Student: The target is a mycobacterial long-chain-fatty-acid--CoA ligase, with this sequence: MNIYPQEAENLLVAHPKVLDAAVFGVPDDEMGQRVMAAVQTVDSADANDQFAGELLAWLRDRLSHFKCPRSIAFEPQLPRTDTGKLYKSGLVEKYSV

The starting minibinder is: SLAEEFRRFAEAVAEEFRRGPQTPEAFENAKAAILRYLKLLLHDAGITDKALQRRLVRFYKEAAGGSYEDLEEFIRRAVEELRRLE

The predicted pose of the binder on its target:
């Protein structure tokens, strides 16, 4: 029910290989909602499953398990308005099954 | 310049924090927004100096007191580094 996206987002942005991050909920049939992150990497070569696993482990060392996203997806750029606000509804739509 | 562009954005974020409730959450959000913009500016300019990036992250981490003055100190130190690139 409760999602604490800013804590995880702030930690991800402090990672040397991360340029930008968004943490958000998508619908889940059994749990009501599941939490995931969309990450823009500094180097596009790091946008791979191995680094996703490394980021999840990195977050788990720094944040309570229940506050961590279950999965990480990579985006070449996050959807922000001209004023820098994140357009999370576009991400939620993209990643909803 | 990069320094002036960064300063304008970062000061606007710090001012929004100053005018608001100044909670620990608001402080961490402001600090992260400033760092995110700094990282974006360096990336878009093609600047890959890792020692510089480590110093900027150190300044970010050292700004831990939760006050407007801590944000200003982070901004000031980061601006100083950016001006050395020019």
């Amino acid at each position: 029910m409760n999602i604490y996206p800013q804590e995880a987002e702030n930690l991800l942005v402090a990672h040397p290989k991360v340029l930008d991050a968004a943490v958000f909920g998508v619908p889940d049939d059994e749990m009501g909602q599941r939490v995931m992150a969309a990450v823009q990497t500094v180097d596009s070569a790091d946008a791979n499953d191995q680094f996703a696993g490394e980021l999840l482990a990195w977050l788990r060392d720094r944040l309570s398990h229940f506050k961590c996203p279950r999965s990480i997806a990579f985006e070449p750029q996050l959807p922000r308005t001209d004023t820098g606000k994140l357009y999370k509804s576009g991400l939620v739509e993209k990643y909803s099954v | 310049s990069l320094a002036e562009e960064f300063r304008r954005f970062a000061e606007a974020v710090a001012e929004e924090f100053r005018r608001g409730p100044q909670t620990p959450e608001a402080f961490e959000n402001a600090k992260a927004a400033i760092l995110r913009y700094l990282k974006l500016l360096l990336h878009d300019a093609g600047i890959t100096d890792k020692a510089l990036q480590r110093r900027l992250v150190r300044f970010y981490k050292e700004a831990a007191g939760g006050s407007y003055e801590d944000l200003e100190e982070f901004i000031r130190r980061a601006v100083e580094e950016l001006r050395r690139l020019e």

Tutor: All structures and binding effects here are computational predictions, not experimental measurements.

Student: What does K39W do to the binder?

Tutor: K39, on helix 2, hydrogen-bonds to the backbone of target V13, H15 and V18. With tryptophan, predicted affinity falls sharply, and no reliable binding pose emerges. Lysine's amino group can donate to several backbone carbonyls at once, which a bulky indole probably cannot reproduce.

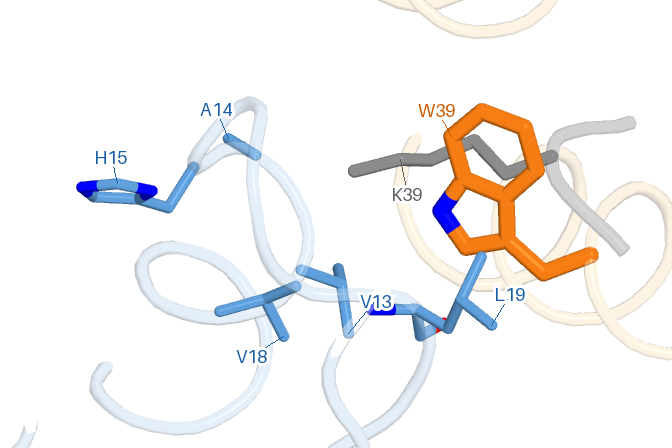
K39W beside target V13, H15 and V18, with the old side chain gray, the new one orange and target residues blue. Here and below, any dashes link polar atoms that lie close in one sampled model; the text counts only contacts that most of the models share.

Student: What about H43P/A51E?

Tutor: Binder H43, on helix 2, rests against target L19, while A51, on helix 3, has no consistent target contact. The variant ranks far worse, and its placement is uncertain. Proline could both remove that packing and disrupt the helix, though the pair doesn't separate its effect from the glutamate's.

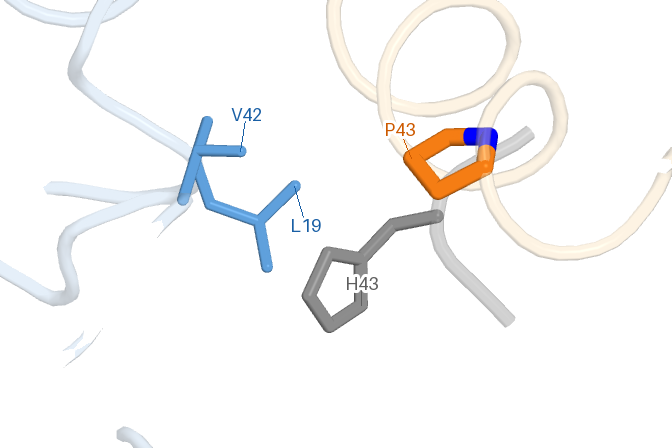
H43P near target L19 and V42, with the variant superimposed on the baseline pose.

Student: And Q53M, on helix 3?

Tutor: Binder Q53 makes no lasting contact with the target. Predicted affinity rises, so this variant becomes the baseline. Methionine just grazes target P16. A nonpolar chain may suit the proline ring, but so light a contact is only a partial explanation.

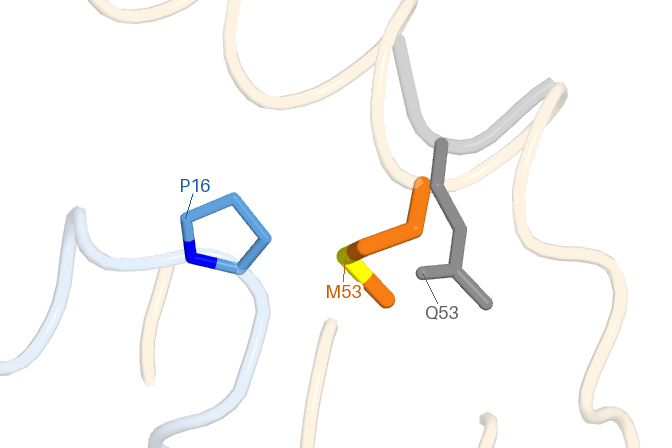
Q53M with target P16.

Student: How does E28M/L35W fare?

Tutor: Both sit on binder helix 2, where E28 brushes target N10 and L35 lies against target V13. The pair ranks worse and has no dependable pose. Tryptophan may be too large for leucine's space, but the methionine could also contribute.

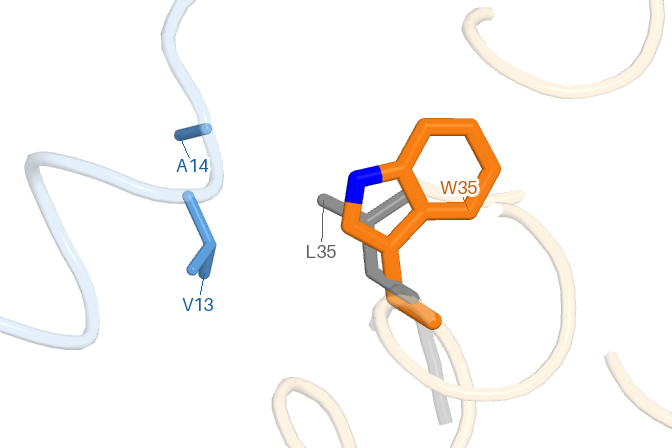
L35W with target V13 and A14.

Student: What if the binder takes L35V alone?

Tutor: That shortens the side chain meeting target V13. Predicted affinity drops steeply, and the complex is no longer confidently modelled. Valine is still hydrophobic, but it has less reach and is less comfortable in a helix. The position seems to need leucine's shape as well as its nonpolar character.

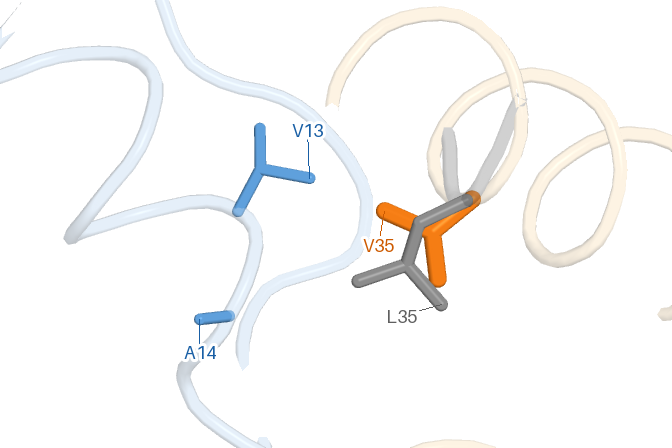
L35V with target V13 and A14.

Student: What happens with H43M?

Tutor: This replaces the binder histidine lying against target L19. The variant ranks far worse, with no trustworthy pose. Methionine might be expected to suit a leucine neighbor, so the flat ring or its polar nitrogens may supply something a flexible chain lacks.

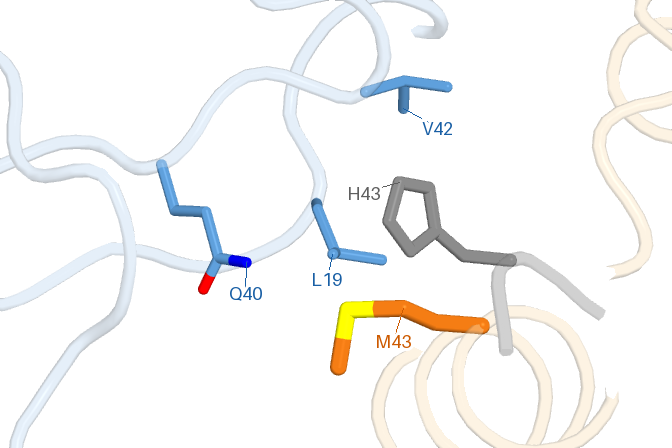
H43M with target L19, Q40 and V42.

Student: How about reversing a charge with E28R?

Tutor: Binder E28 makes only glancing contact with target N10. With arginine, predicted affinity falls. The new side chain touches N10 just as lightly, so the contacts don't explain the loss.

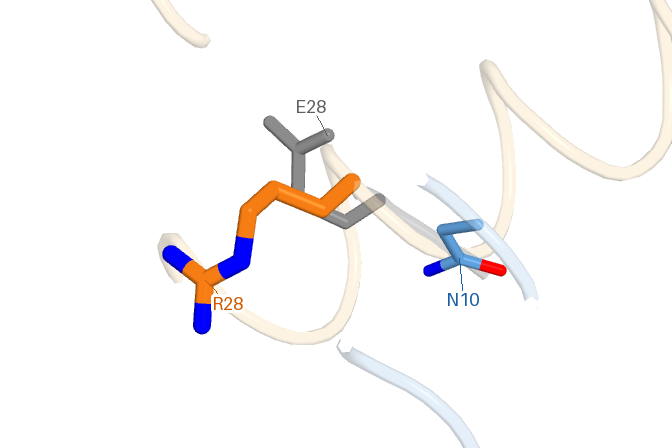
E28R with target N10.

Student: And E28S?

Tutor: Starting from the same faint contact with target N10, this variant ranks about level with the baseline and is not kept. Serine does form a hydrogen bond to N10. An exposed bond may gain little because it replaces bonds to water.

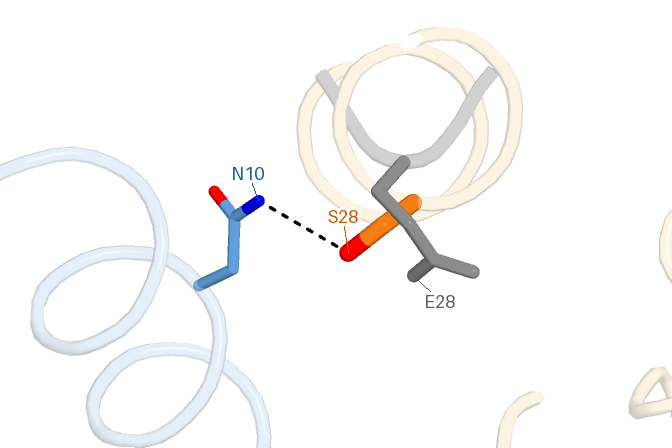
E28S with target N10.

Student: What does R54Y do?

Tutor: R54, on binder helix 3, has no regular partner on the target. This variant ranks better, and the baseline now carries Q53M/R54Y. Tyrosine settles against target P16, and binder V57 gains contact with that proline too. Aromatic faces pair well with proline rings, which likely helps seat helix 3.

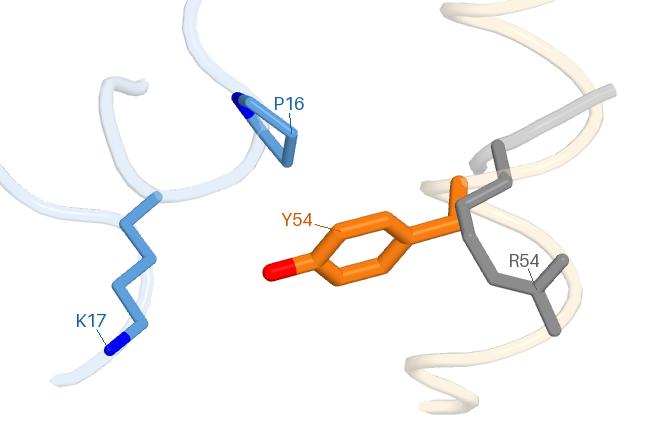
R54Y with target P16 and K17.

Student: What about M53E?

Tutor: In this baseline, binder M53 leans on target P16. Predicted affinity falls with glutamate, which makes no consistent contact. Binder V57 also loses target P16, and binder Y60 loses target A14. A charge beside this nonpolar patch may loosen the whole helix's fit.

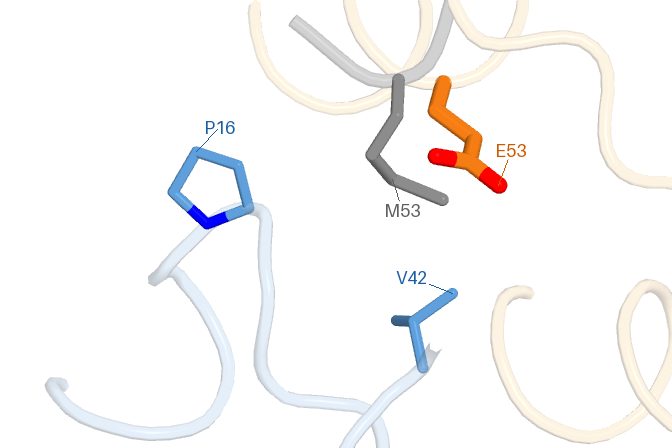
M53E with target P16 and V42.

Student: And A51E/Y54R?

Tutor: Binder A51 has no steady partner, while Y54 covers target P16. The variant ranks worse, and neither new residue holds a target contact. Losing the ring against the proline is the likely cause, in keeping with R54Y, although A51E may play a part.

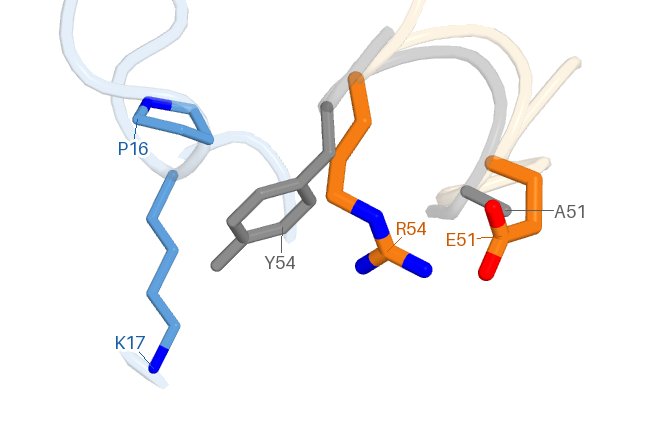
Y54R and A51E with target P16 and K17.

Student: How does L42A/F59L turn out?

Tutor: Neither binder L42, on helix 2, nor F59, on helix 3, is in regular contact with the target. Predicted affinity rises sharply, and both edits join the baseline. The new residues also stay off the target, but binder M53 now meets target V42, and binder V57 gains target A14. Smaller side chains may let the helices settle into a better fit, though neither edit can be credited alone.

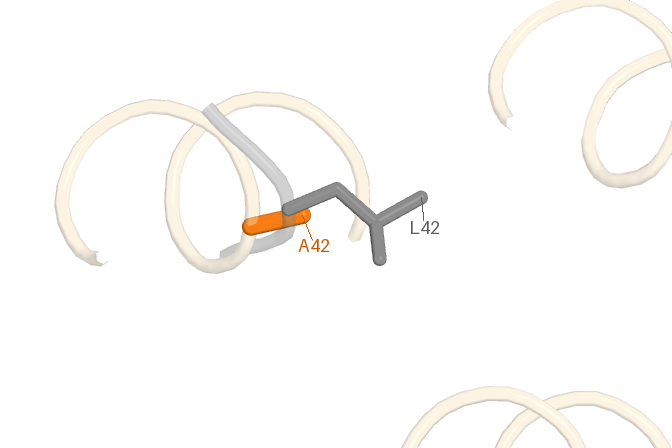
L42A, with no target residue near enough to be drawn.

Student: What about T48D/Y60I?

Tutor: T48, in a binder loop, skims target V42, and Y60, on helix 3, rests on target A14. The pair ranks far worse. Aspartate still skims V42, but isoleucine loses A14. The shorter side chain probably cannot span that gap, and the added loop charge could hurt too.

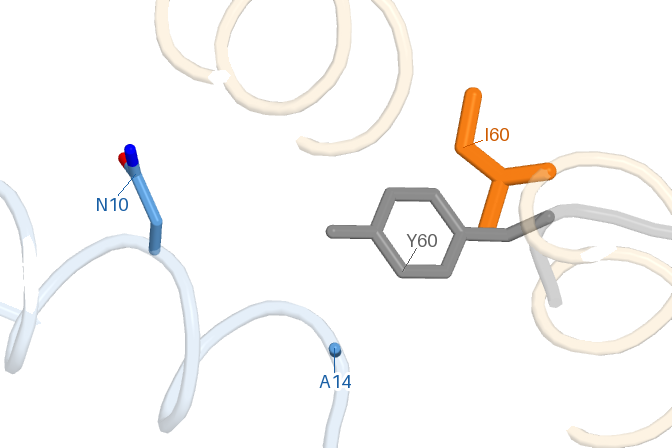
Y60I with target N10 and A14.

Student: What if M53Q restores the original residue?

Tutor: Binder M53 currently sits against target V42. Predicted affinity is essentially unchanged, and the baseline keeps methionine. Glutamine makes the same contact, so methionine's earlier advantage seems to depend on the surrounding residues.

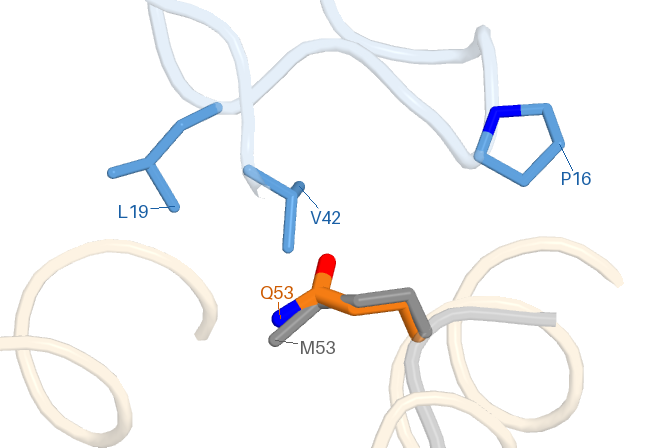
M53Q with target P16, L19 and V42.

Student: And E28K/R36Y?

Tutor: Binder E28 grazes target N10, while R36, on helix 2, lies along target V13, D20 and R80, close to R80's like charge. Predicted affinity falls a long way, and no convincing pose remains. Arginine's long chain and its charge near D20 may outweigh any repulsion from R80. But E28R also ranks worse, so the lysine may share responsibility.

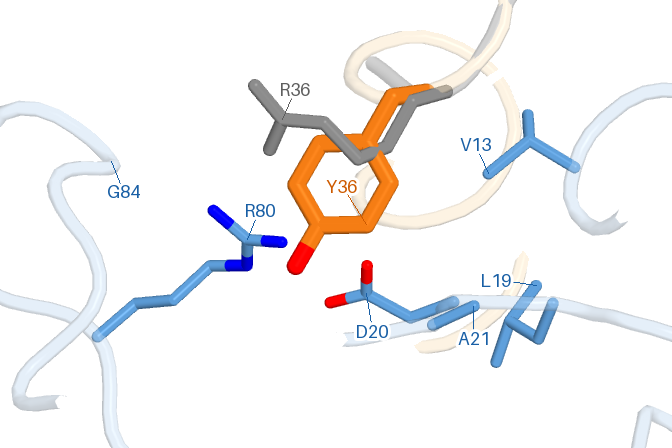
R36Y near target V13, D20 and R80, with the variant overlaid on the baseline pose.

Student: How does E28D/M53N do?

Tutor: These shorten binder E28, at the fringe of target N10, and M53, against target V42. The ranking hardly moves, and the baseline stands. Aspartate still brushes N10, asparagine lightly touches target P16, L19 and V42, and binder L40 loses its contact with target L19. Both positions seem to tolerate these shorter residues, unless their effects cancel.

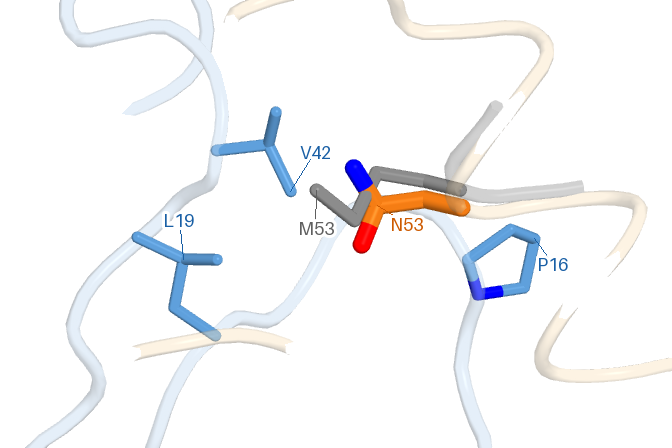
M53N with target P16, L19 and V42.

Student: What about L35S?

Tutor: Binder L35 still presses against target V13. The serine variant ranks far worse and cannot be placed with confidence. A small polar residue probably leaves a gap over V13, which agrees with L35V in pointing to a need for leucine's reach.

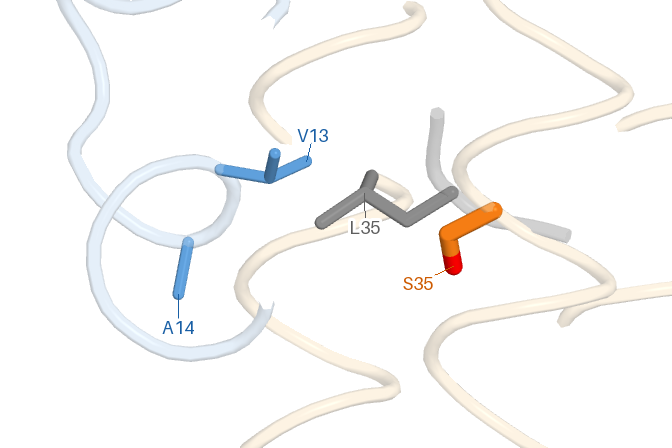
L35S with target V13 and A14.

Student: And A12R/A32V?

Tutor: A12, on binder helix 1, has no stable target contact, and A32, on helix 2, sits against target N10. Predicted affinity stays about the same, so neither edit is kept. Arginine remains off the target, while valine touches both N10 and target V13. There appears to be room for valine, but the added contact brings the pair no clear gain.

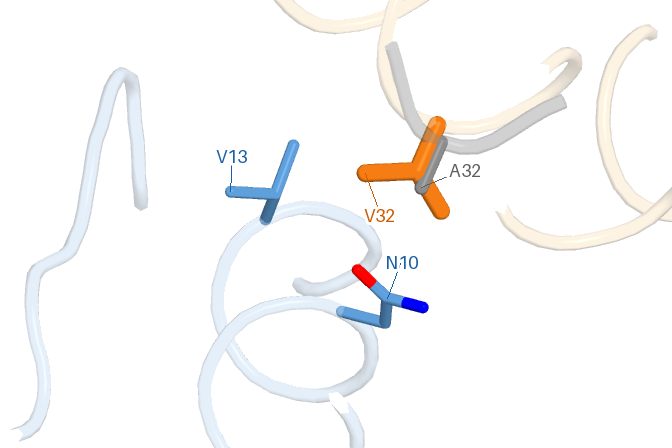
A32V with target N10 and V13.

Student: What does K39E/L40I do?

Tutor: Binder K39 bonds to the backbone of target V13, H15 and V18, and its helix 2 neighbor L40 lies against target L19 and D20. Predicted affinity falls steeply, leaving no credible pose. Glutamate cannot donate those hydrogen bonds and would likely repel the carbonyl oxygens. That fits K39W, though isoleucine's effect is not isolated.

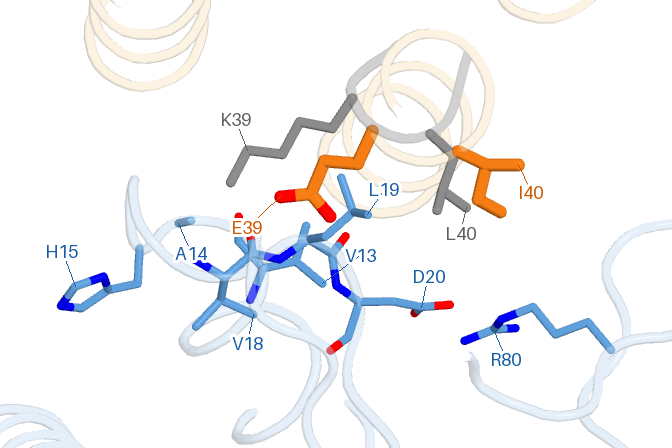
K39E and L40I near target V13, H15, V18, L19 and D20, with the variant superimposed on the baseline pose.

Student: Which design is best overall?

Tutor: The baseline carrying L42A/Q53M/R54Y/F59L ranks far better than the start and has a confidently predicted interface. Its sequence is: SLAEEFRRFAEAVAEEFRRGPQTPEAFENAKAAILRYLKLLAHDAGITDKALMYRLVRLYKEAAGGSYEDLEEFIRRAVEELRRLE

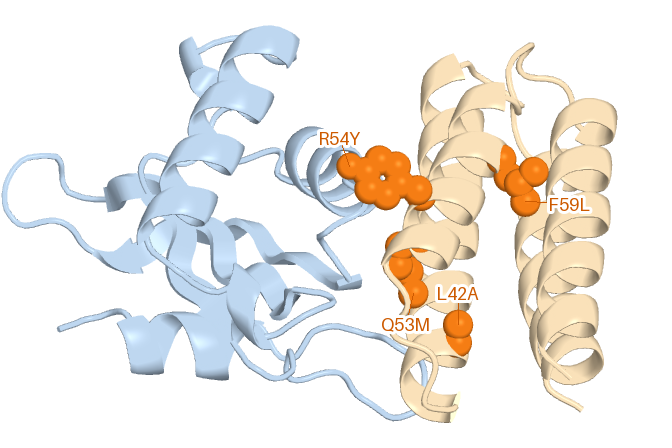
The final complex, with the target pale blue, the binder pale orange and side chains that differ from the start as orange spheres.

Student: So what does this target want from a binder?

Tutor: The predictions favor a conserved face on binder helix 2: lysine at 39 for the backbone of target V13, H15 and V18, leucine at 35 against target V13, and histidine at 43 against target L19. Binder R36 and L40, near target D20, look worth keeping, though each changes only in paired edits. Binder N29 hydrogen-bonds to target N10, and alanine or valine fits nearby at binder position 32.

On helix 3, they favor tyrosine at 54 on target P16, supported by binder V57 and, with less direct evidence, Y60 on target A14. Binder K50 forms a salt bridge with target D43, though its value is untested. Binder position 53 accepts uncharged methionine, glutamine or asparagine near target V42. The smaller pair A42 and L59 in the binder is favored without touching the target.

The predictions argue against replacing binder K39 or H43, shrinking L35, or placing glutamate at 53 or arginine at 28. Enlarging L35 and putting proline in helix 2 also look risky, on evidence from paired edits.